Mutating a minibinder against a Micromonospora DUF3168 protein

The target is a DUF3168 domain-containing protein from Micromonospora, possibly one domain of a longer chain. Its binding site consists of a helix and the strands beside it.

Target sequence: MTGTNVYAAKKALFDGLAALTAPGQPLEGIQVAYAFPGDVELECVYGGGVRFVHDDETAERWVVTGEVALISVYIRVNRKEPRAVAAADTRCAAIFGQIVSVLRSYPSLGGGMTVTGVTQGQGDYDQPQDETVSVLGVQVRVESQITYGAGG

Starting binder sequence: SELQEEYFEVIQFVLKVFAGRFRQAGITDEEVERVFREMWNAGPPDNGKELVEFIEELFERIYALAQ

Predicted structure:
Amino acid sequence: MTGTNVYAAKKALFDGLAALTAPGQPLEGIQVAYAFPGDVELECVYGGGVRFVHDDETAERWVVTGEVALISVYIRVNRKEPRAVAAADTRCAAIFGQIVSVLRSYPSLGGGMTVTGVTQGQGDYDQPQDETVSVLGVQVRVESQITYGAGG
Amino acid sequence: SELQEEYFEVIQFVLKVFAGRFRQAGITDEEVERVFREMWNAGPPDNGKELVEFIEELFERIYALAQ
């Protein structure tokens, strides 16, 4: 038993996204990984760092504290051609829009964990030899409850 | 419809995330909004596949405005 749900939330989030990669599903053909994969594919959604905050007010009740988890999610698109920033950005945006749409429609991750928002992140790009890579980083907000004392 | 309202909000959020990139390419917020509204009025997406296609075409048109 841990004092935070943040890693369970990250796992549940990425298990849910990975389930959407099946044929006919919204993320078909896209690599989904809990962390940056060793063999990254041309289109990849992967997890990054996590952080959490607890609501001190509930600690005085001795039972339950609220937890807000922020889970970094990266969407990486690689084009095997130089100077393809617009095309790579375009695909990142489409994948991102699909993820946001799914999370707004199905926010429950199970185990009392619920997606409550997606924050504006930062986009970067890289142009290695003969390639263009667009990466969009966002944070997914997950709310849950922690039994007081078990976390502290 | 409720689904179209959700897609409208999703697309607006996506556009906000990329706004800095559009500005770096010399594309104004007003131009982005105009292209979005023109496409939306011509035919909003009705499902997830169409949402993806809509966003892809939207971004292609926006980036075509770059000098």

The 67-residue binder meets the site with its first and third helices, covering the target helix from Ala86 to Arg104 and reaching strand residues such as target Leu136. Every structure and binding outcome here is computed, not measured. Each trial mutates the incumbent, meaning the best binder so far.

Trial 1 makes Val17Ile, Glu33Asp and Leu51Phe. Val17, in the first helix, rests against target Phe96, Gln120 and Leu136. Glu33, in the second, has no lasting target contact, and Leu51, in the third, grazes target Gly97, Gln98 and Ser101. Together the mutations seem to enhance predicted affinity greatly, and the variant becomes the incumbent. Ile17 keeps the same partners, Phe51 settles against the residues that leucine only grazed, and binder Arg21 gains hydrogen bonds to target Tyr125 and the Val135 backbone. The larger nonpolar side chains probably fill the interface better, although no mutation can be credited alone.

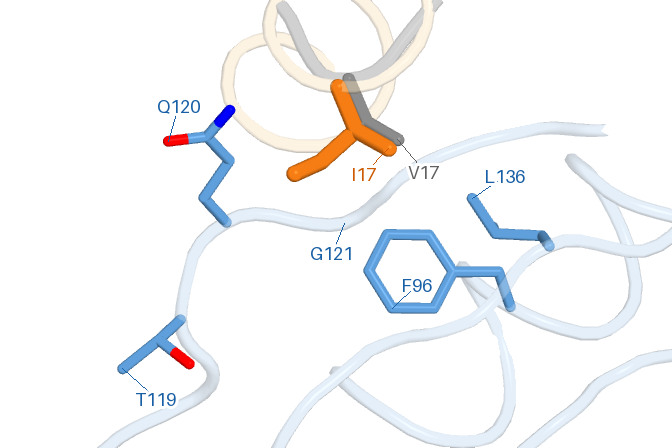
Val17Ile near target Phe96, Gln120 and Leu136, with the old side chain gray, the new one orange and target residues blue. Here and below, any dashes link polar atoms that lie close in one sampled model; only those that persist from model to model count as bonds in the text.

Trial 2 combines Glu6Asp, Gly48Phe and Ile55Pro. Glu6 forms a salt bridge with target Arg104, Gly48 brushes target Gln98, and Ile55 covers target Ala93 and Ala94. This set sharply weakens predicted affinity and is discarded. No reliable bound structure emerges. Proline lacks the backbone hydrogen that a helix needs, so distortion of the third helix is a plausible cause.

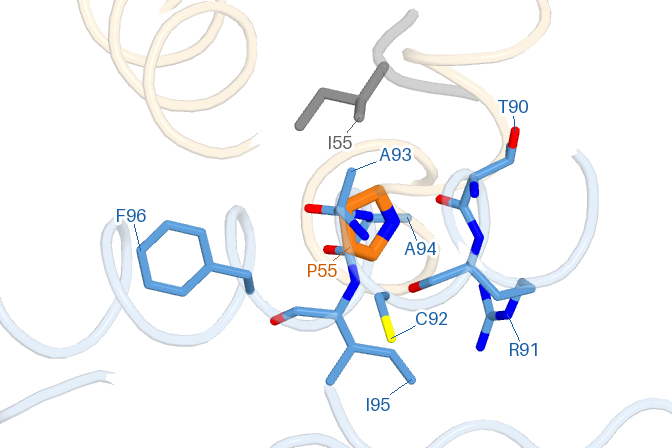
Ile55Pro, overlaid on the incumbent's pose, near target Ala93 and Ala94.

Trial 3 makes Glu6Gly, Val10Ile and Ala42Glu. Glu6 pairs with target Arg104, Val10 sits against target Gly97 and Val100, and Ala42 is outside the interface. The computed verdict is a badly impaired binder, so the incumbent stays. Gly6 loses the salt bridge, Ile10 trades target Gly97 for Arg104, and binder Phe13 and Phe18 each lose some packing. The missing charge, glycine's flexibility or crowding by isoleucine could contribute.

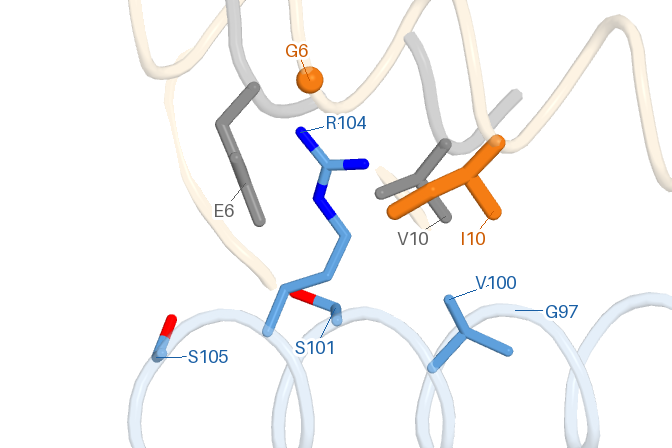
Val10Ile and Glu6Gly near target Gly97, Val100 and Arg104.

Trial 4 pairs Phe51Tyr with Glu60Tyr in the third helix. Phe51 lies over target Gly97, Gln98 and Ser101, while Glu60 just reaches target Thr90. When these go into the binder, predicted affinity falls steeply, and neither is kept. The variant cannot be placed on the target with confidence. A hydroxyl may fit poorly at position 51, but the new ring at 60 could equally be responsible.

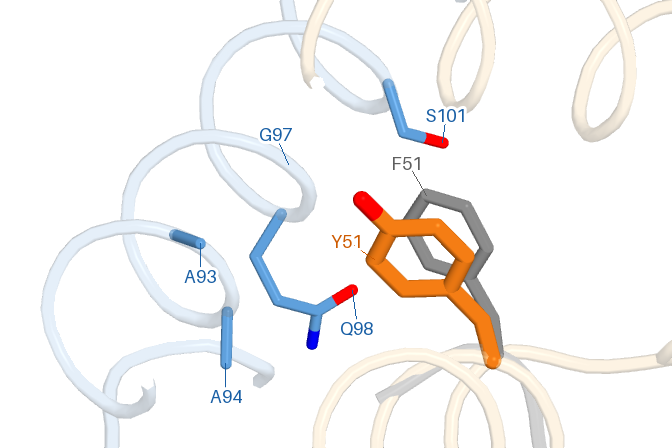
Phe51Tyr, overlaid on the incumbent's pose, near target Gly97, Gln98 and Ser101.

Trial 5 alters the first helix with Glu6Tyr, Phe13Val and Arg21Leu. Glu6 pairs with target Arg104, and Phe13 contacts target Phe96, Val100 and Val118. Arg21 forms a salt bridge with target Asp89 and hydrogen bonds with the strands. For this variant, modelled binding deteriorates severely, and the incumbent stands. Its contacts are uncertain, but removing salt bridges while shrinking an aromatic side chain probably strips away both polar and nonpolar support.

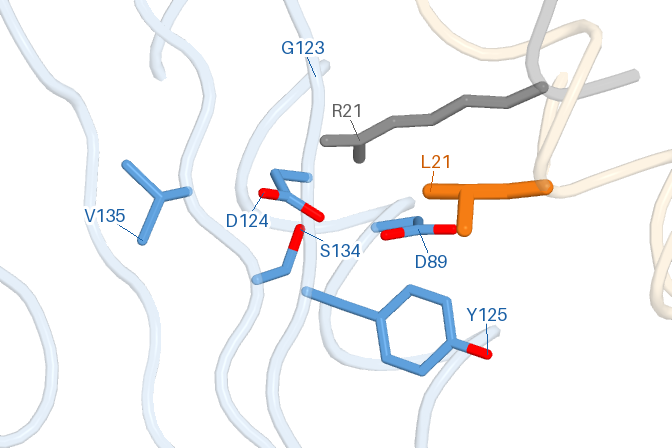
Arg21Leu near target Asp89, Tyr125, Ser134 and Val135.

Trial 6 makes Asp46Ser, in a loop position with no lasting target contact. The mutation seems to diminish predicted affinity and is dropped. Ser46 also stays clear of the target, yet binder Arg21 loses its packing against target Asp89 and its hydrogen bonds to target Tyr125 and Ser134. The effect may be indirect, perhaps through how the loop positions the helices.

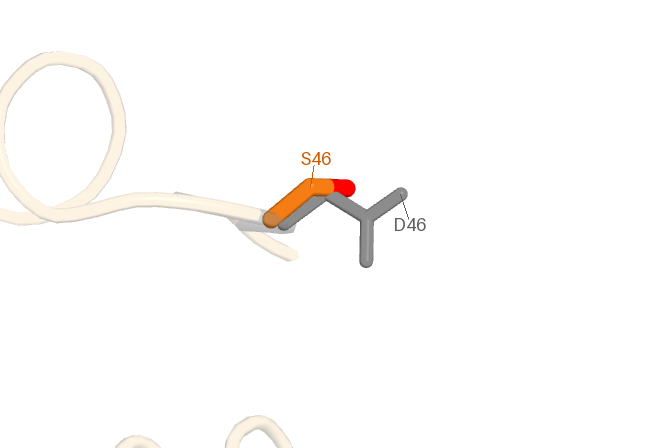
Asp46Ser, with no target residue close enough to draw.

Trial 7 combines Glu6Asp, Phe18Ala and Glu56Gln. Glu6 and Glu56 form salt bridges with target Arg104 and Arg91 respectively, and Phe18 nestles among target Asp89, Cys92, Ala93 and Leu136. The combination greatly weakens predicted affinity and is set aside. No dependable complex results. Alanine would be expected to leave a cavity, and glutamine cannot supply the charge that complements arginine.

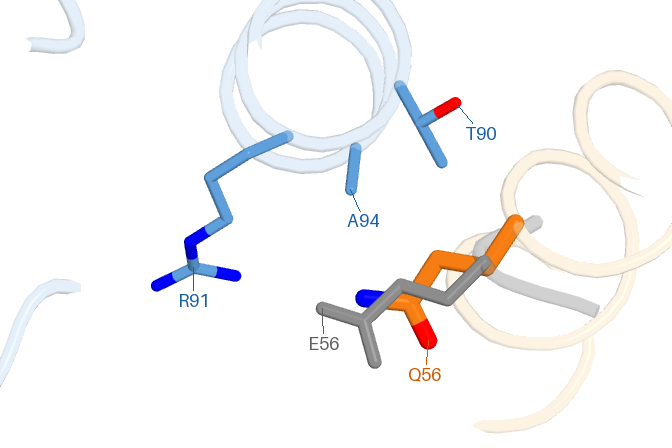
Glu56Gln near target Thr90, Arg91 and Ala94.

Trial 8 makes Phe18Trp, Phe59Val and Glu60Pro. Phe18 lies between the target's helix and its Leu136, Phe59 covers target Thr90 and Ala93, and Glu60 skims that same threonine. The predicted verdict is a much poorer binder, which is not kept. Its position on the target is unresolved. An oversized ring, lost packing and a proline within a helix are all possible causes.

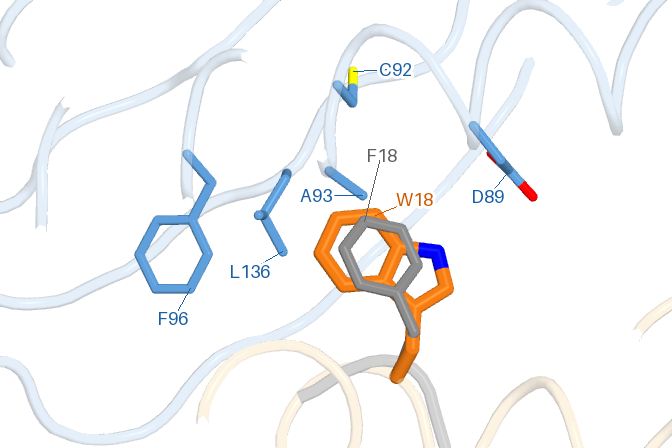
Phe18Trp near target Cys92, Ala93, Phe96 and Leu136.

Trial 9 makes Met39Ile in the second helix, where the methionine has no persistent target partner. With this mutation in the binder, predicted affinity rises, and the variant becomes the incumbent. Ile39 gains no target contact, so the interface does not explain the result. A less flexible hydrophobic side chain might steady the binder's own fold.

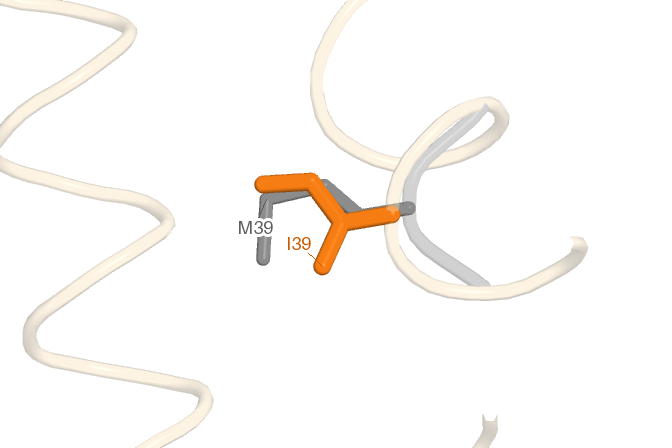
Met39Ile, with no target residue near enough to show.

Trial 10 combines Phe22Leu in the first helix, Asn41Gly in the second and Asn47Ser in the following loop. None of the original residues steadily touches the target. For this variant, binding is predicted to improve, and all three mutations are carried forward. The new residues also remain outside the interface, and binder Arg21 loses some packing against target Asp89. The contacts offer no reason for the gain.

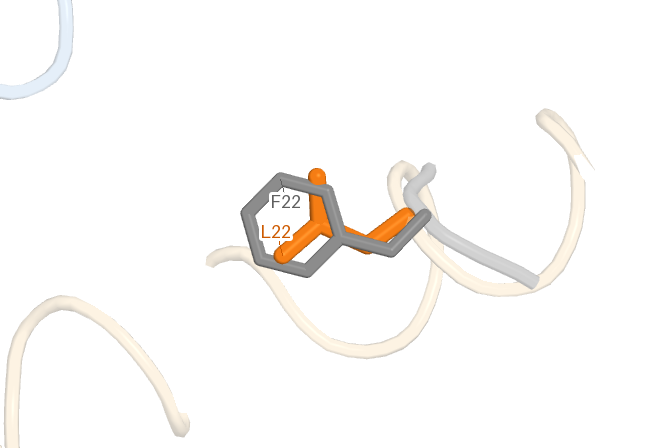
Phe22Leu, with no target residue in drawing range.

Trial 11 makes Glu56Asn. In the third helix, Glu56 lies against target Thr90 and Ala94 and pairs with target Arg91. The mutation seems to diminish predicted affinity greatly, so glutamate stays. Asn56 has no salt bridge and scarcely reaches the other partners, while binder Ile17 shifts from target Gln120 to Gln120's neighbor Gly121. Because the mutation stands alone, it suggests that glutamate's charge, its length or both matter here.

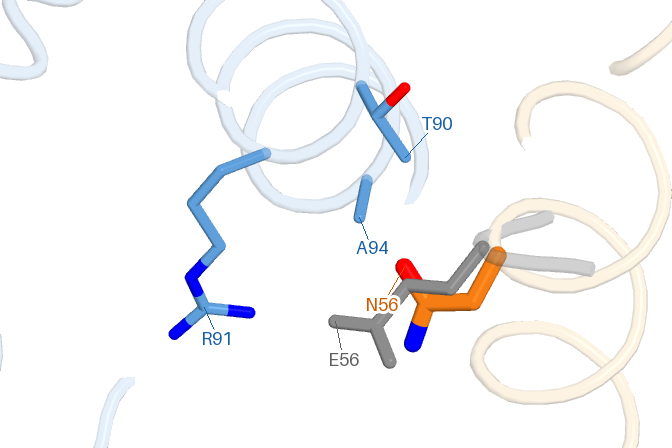
Glu56Asn near target Thr90, Arg91 and Ala94.

Trial 12 makes Ala64Glu, late in the third helix and outside the interface. This leaves predicted affinity about as it is, and the incumbent is retained. Glu64 finds no target partner, although binder Ile17 picks up a contact with target Gly121. The added charge probably faces solvent.

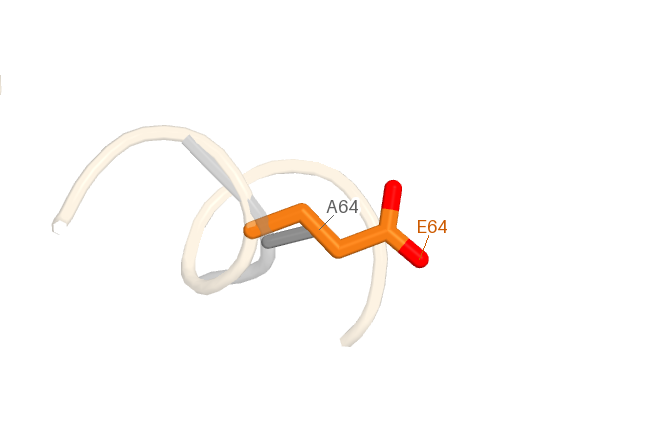
Ala64Glu, with no target residue close enough to appear.

Trial 13 makes Arg21His, Phe51Trp and Glu60Asp. Arg21 links target Asp89 to Ser134 and the Val135 backbone, Phe51 covers target Gly97, Gln98 and Ser101, and Glu60 lightly touches target Thr90. The computed verdict is a severely impaired binder, and it is discarded. No trustworthy bound structure is obtained. Histidine, shorter and mostly neutral, is unlikely to reproduce arginine's bonds, and tryptophan may be too bulky.

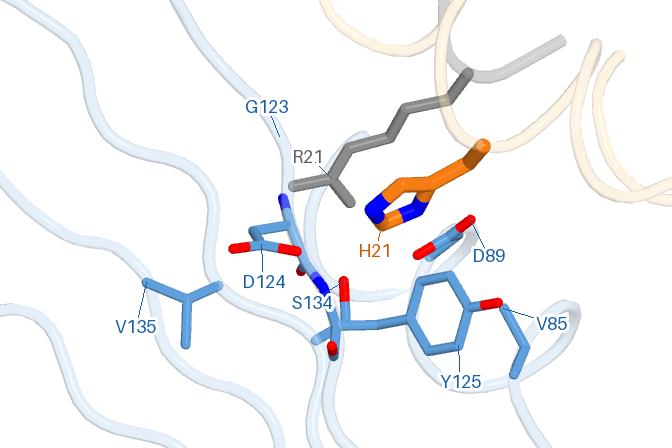
Arg21His near target Asp89, Tyr125, Ser134 and Val135.

Trial 14 makes Tyr63Phe in the third helix. Tyr63 rests against target Ala86 and Asp89 and forms a hydrogen bond with the aspartate. When phenylalanine takes its place, predicted affinity falls, so tyrosine is kept. The ring retains its packing but loses the hydrogen bond. Since the side chains differ only by a hydroxyl, that bond is the likely reason.

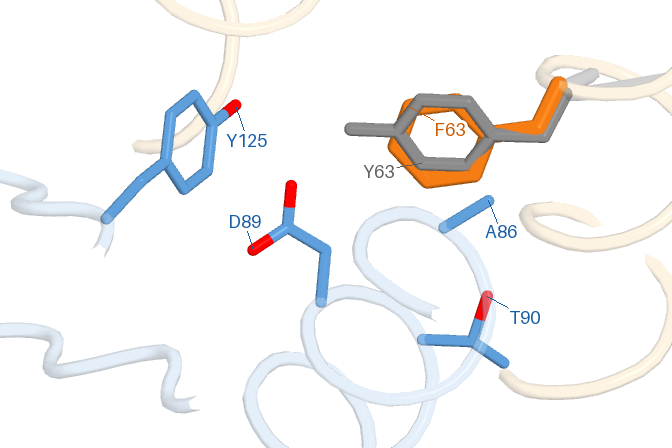
Tyr63Phe near target Ala86 and Asp89.

Trial 15 combines Ile17Lys, Glu56Leu and Glu60Tyr. Ile17 contacts target Phe96, Gln120 and Leu136, Glu56 pairs with target Arg91, and Glu60 brushes target Thr90. For this variant, modelled binding deteriorates sharply, and the incumbent remains. The complex cannot be predicted reliably. Lysine would bring a charge into a largely nonpolar patch, while leucine removes one that had a partner.

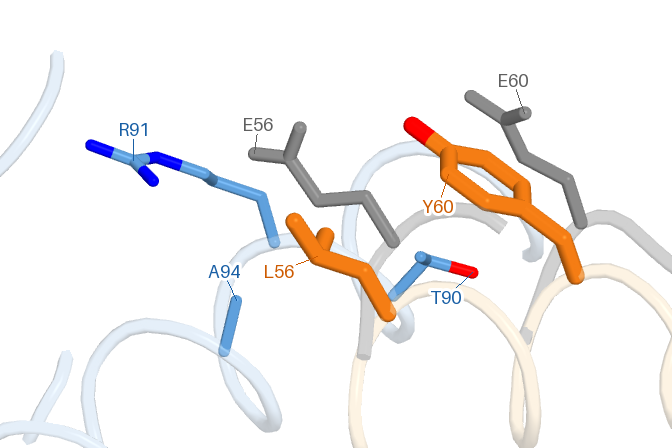
Glu56Leu and Glu60Tyr near target Thr90, Arg91 and Ala94.

Trial 16 makes Lys16Arg in the first helix, where the lysine has only glancing contact with target Gln120. The mutation seems to leave predicted affinity intact and is not adopted. Arg16 holds no steady target contact, which suggests that this position contributes little with either side chain.

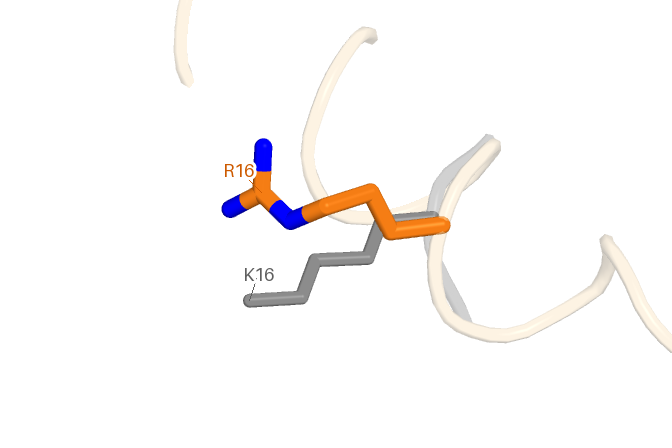
Lys16Arg, with no target residue near enough to draw.

Trial 17 makes Glu9Asp, shortening a first-helix residue that forms a salt bridge with target Arg104. This leaves predicted affinity essentially as it is, and the incumbent keeps Glu9. Asp9 preserves the salt bridge, probably because the long, flexible arginine can accommodate a shorter partner.

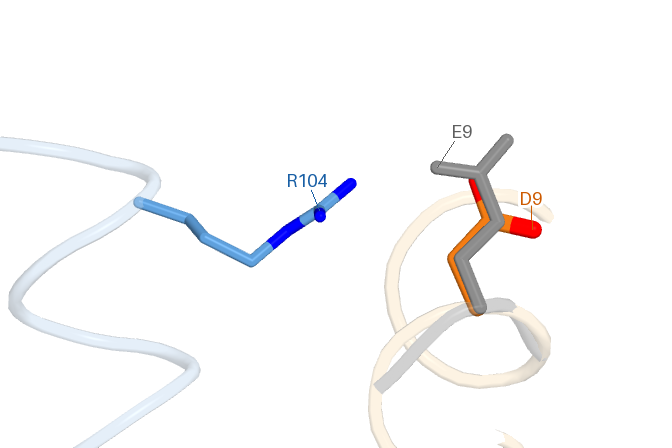
Glu9Asp beside target Arg104.

Trial 18 pairs Arg23Lys in the first helix with Ile62Leu in the third. Neither original residue has a lasting target contact. The computed verdict is an improved binder, which becomes the incumbent. The replacements do not engage the target either, so contacts leave the gain unexplained. Leucine's greater preference for helices might help, but the mutations are not tested separately.

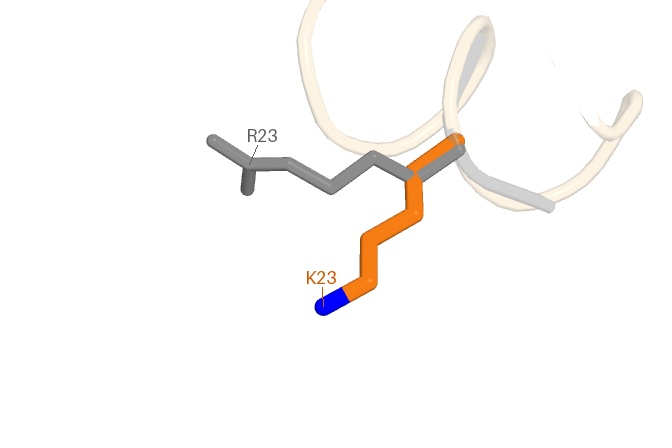
Arg23Lys, with no target residue close enough to show.

This incumbent is the best design overall, and it is predicted to bind far better than the start. It carries Val17Ile, Phe22Leu, Arg23Lys, Glu33Asp, Met39Ile, Asn41Gly, Asn47Ser, Leu51Phe and Ile62Leu.

Final binder sequence: SELQEEYFEVIQFVLKIFAGRLKQAGITDEEVDRVFREIWGAGPPDSGKEFVEFIEELFERLYALAQ

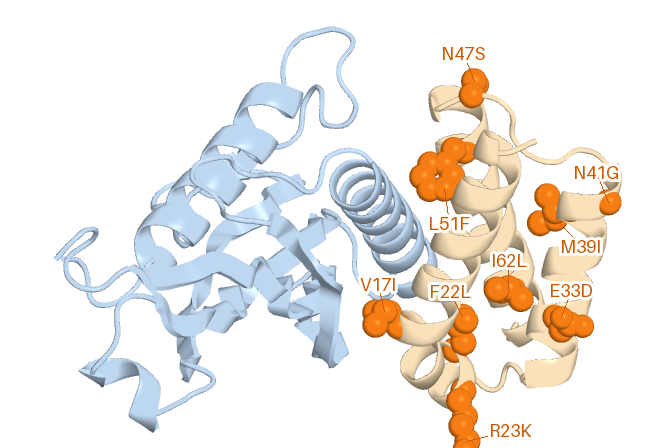
The final complex, with the target pale blue, the binder pale orange and side chains that differ from the start as orange spheres.

Against this target, the predictions favor a nonpolar center bordered by matched polar groups. The binder's first helix supplies Val10, Phe13, Val14, Ile17 and Phe18 to the patch around target Ala93, Phe96, Val100 and Leu136. Its third helix lays Phe51, Val52, Ile55 and Phe59 along the target helix, where small residues such as target Ala94 and Gly97 appear to leave room for large side chains.

At the border, single mutations support glutamate at binder position 56, facing target Arg91, and tyrosine at 63, facing target Asp89. The favored design also keeps Arg21, which joins the target's Asp89 to its strands, and Glu6, opposite target Arg104, although these are tested only in combinations. Either acidic residue serves at binder position 9. Positions outside the interface deserve attention too, since they move predicted binding in both directions.

The predictions disfavor asparagine at binder position 56, loss of the hydroxyl at 63 and serine in place of Asp46. With less certainty, because the mutations come in groups, they also argue against proline in the third helix, a charge at 17, smaller side chains at 13, 18 or 59, and rings larger than phenylalanine at 18 or 51.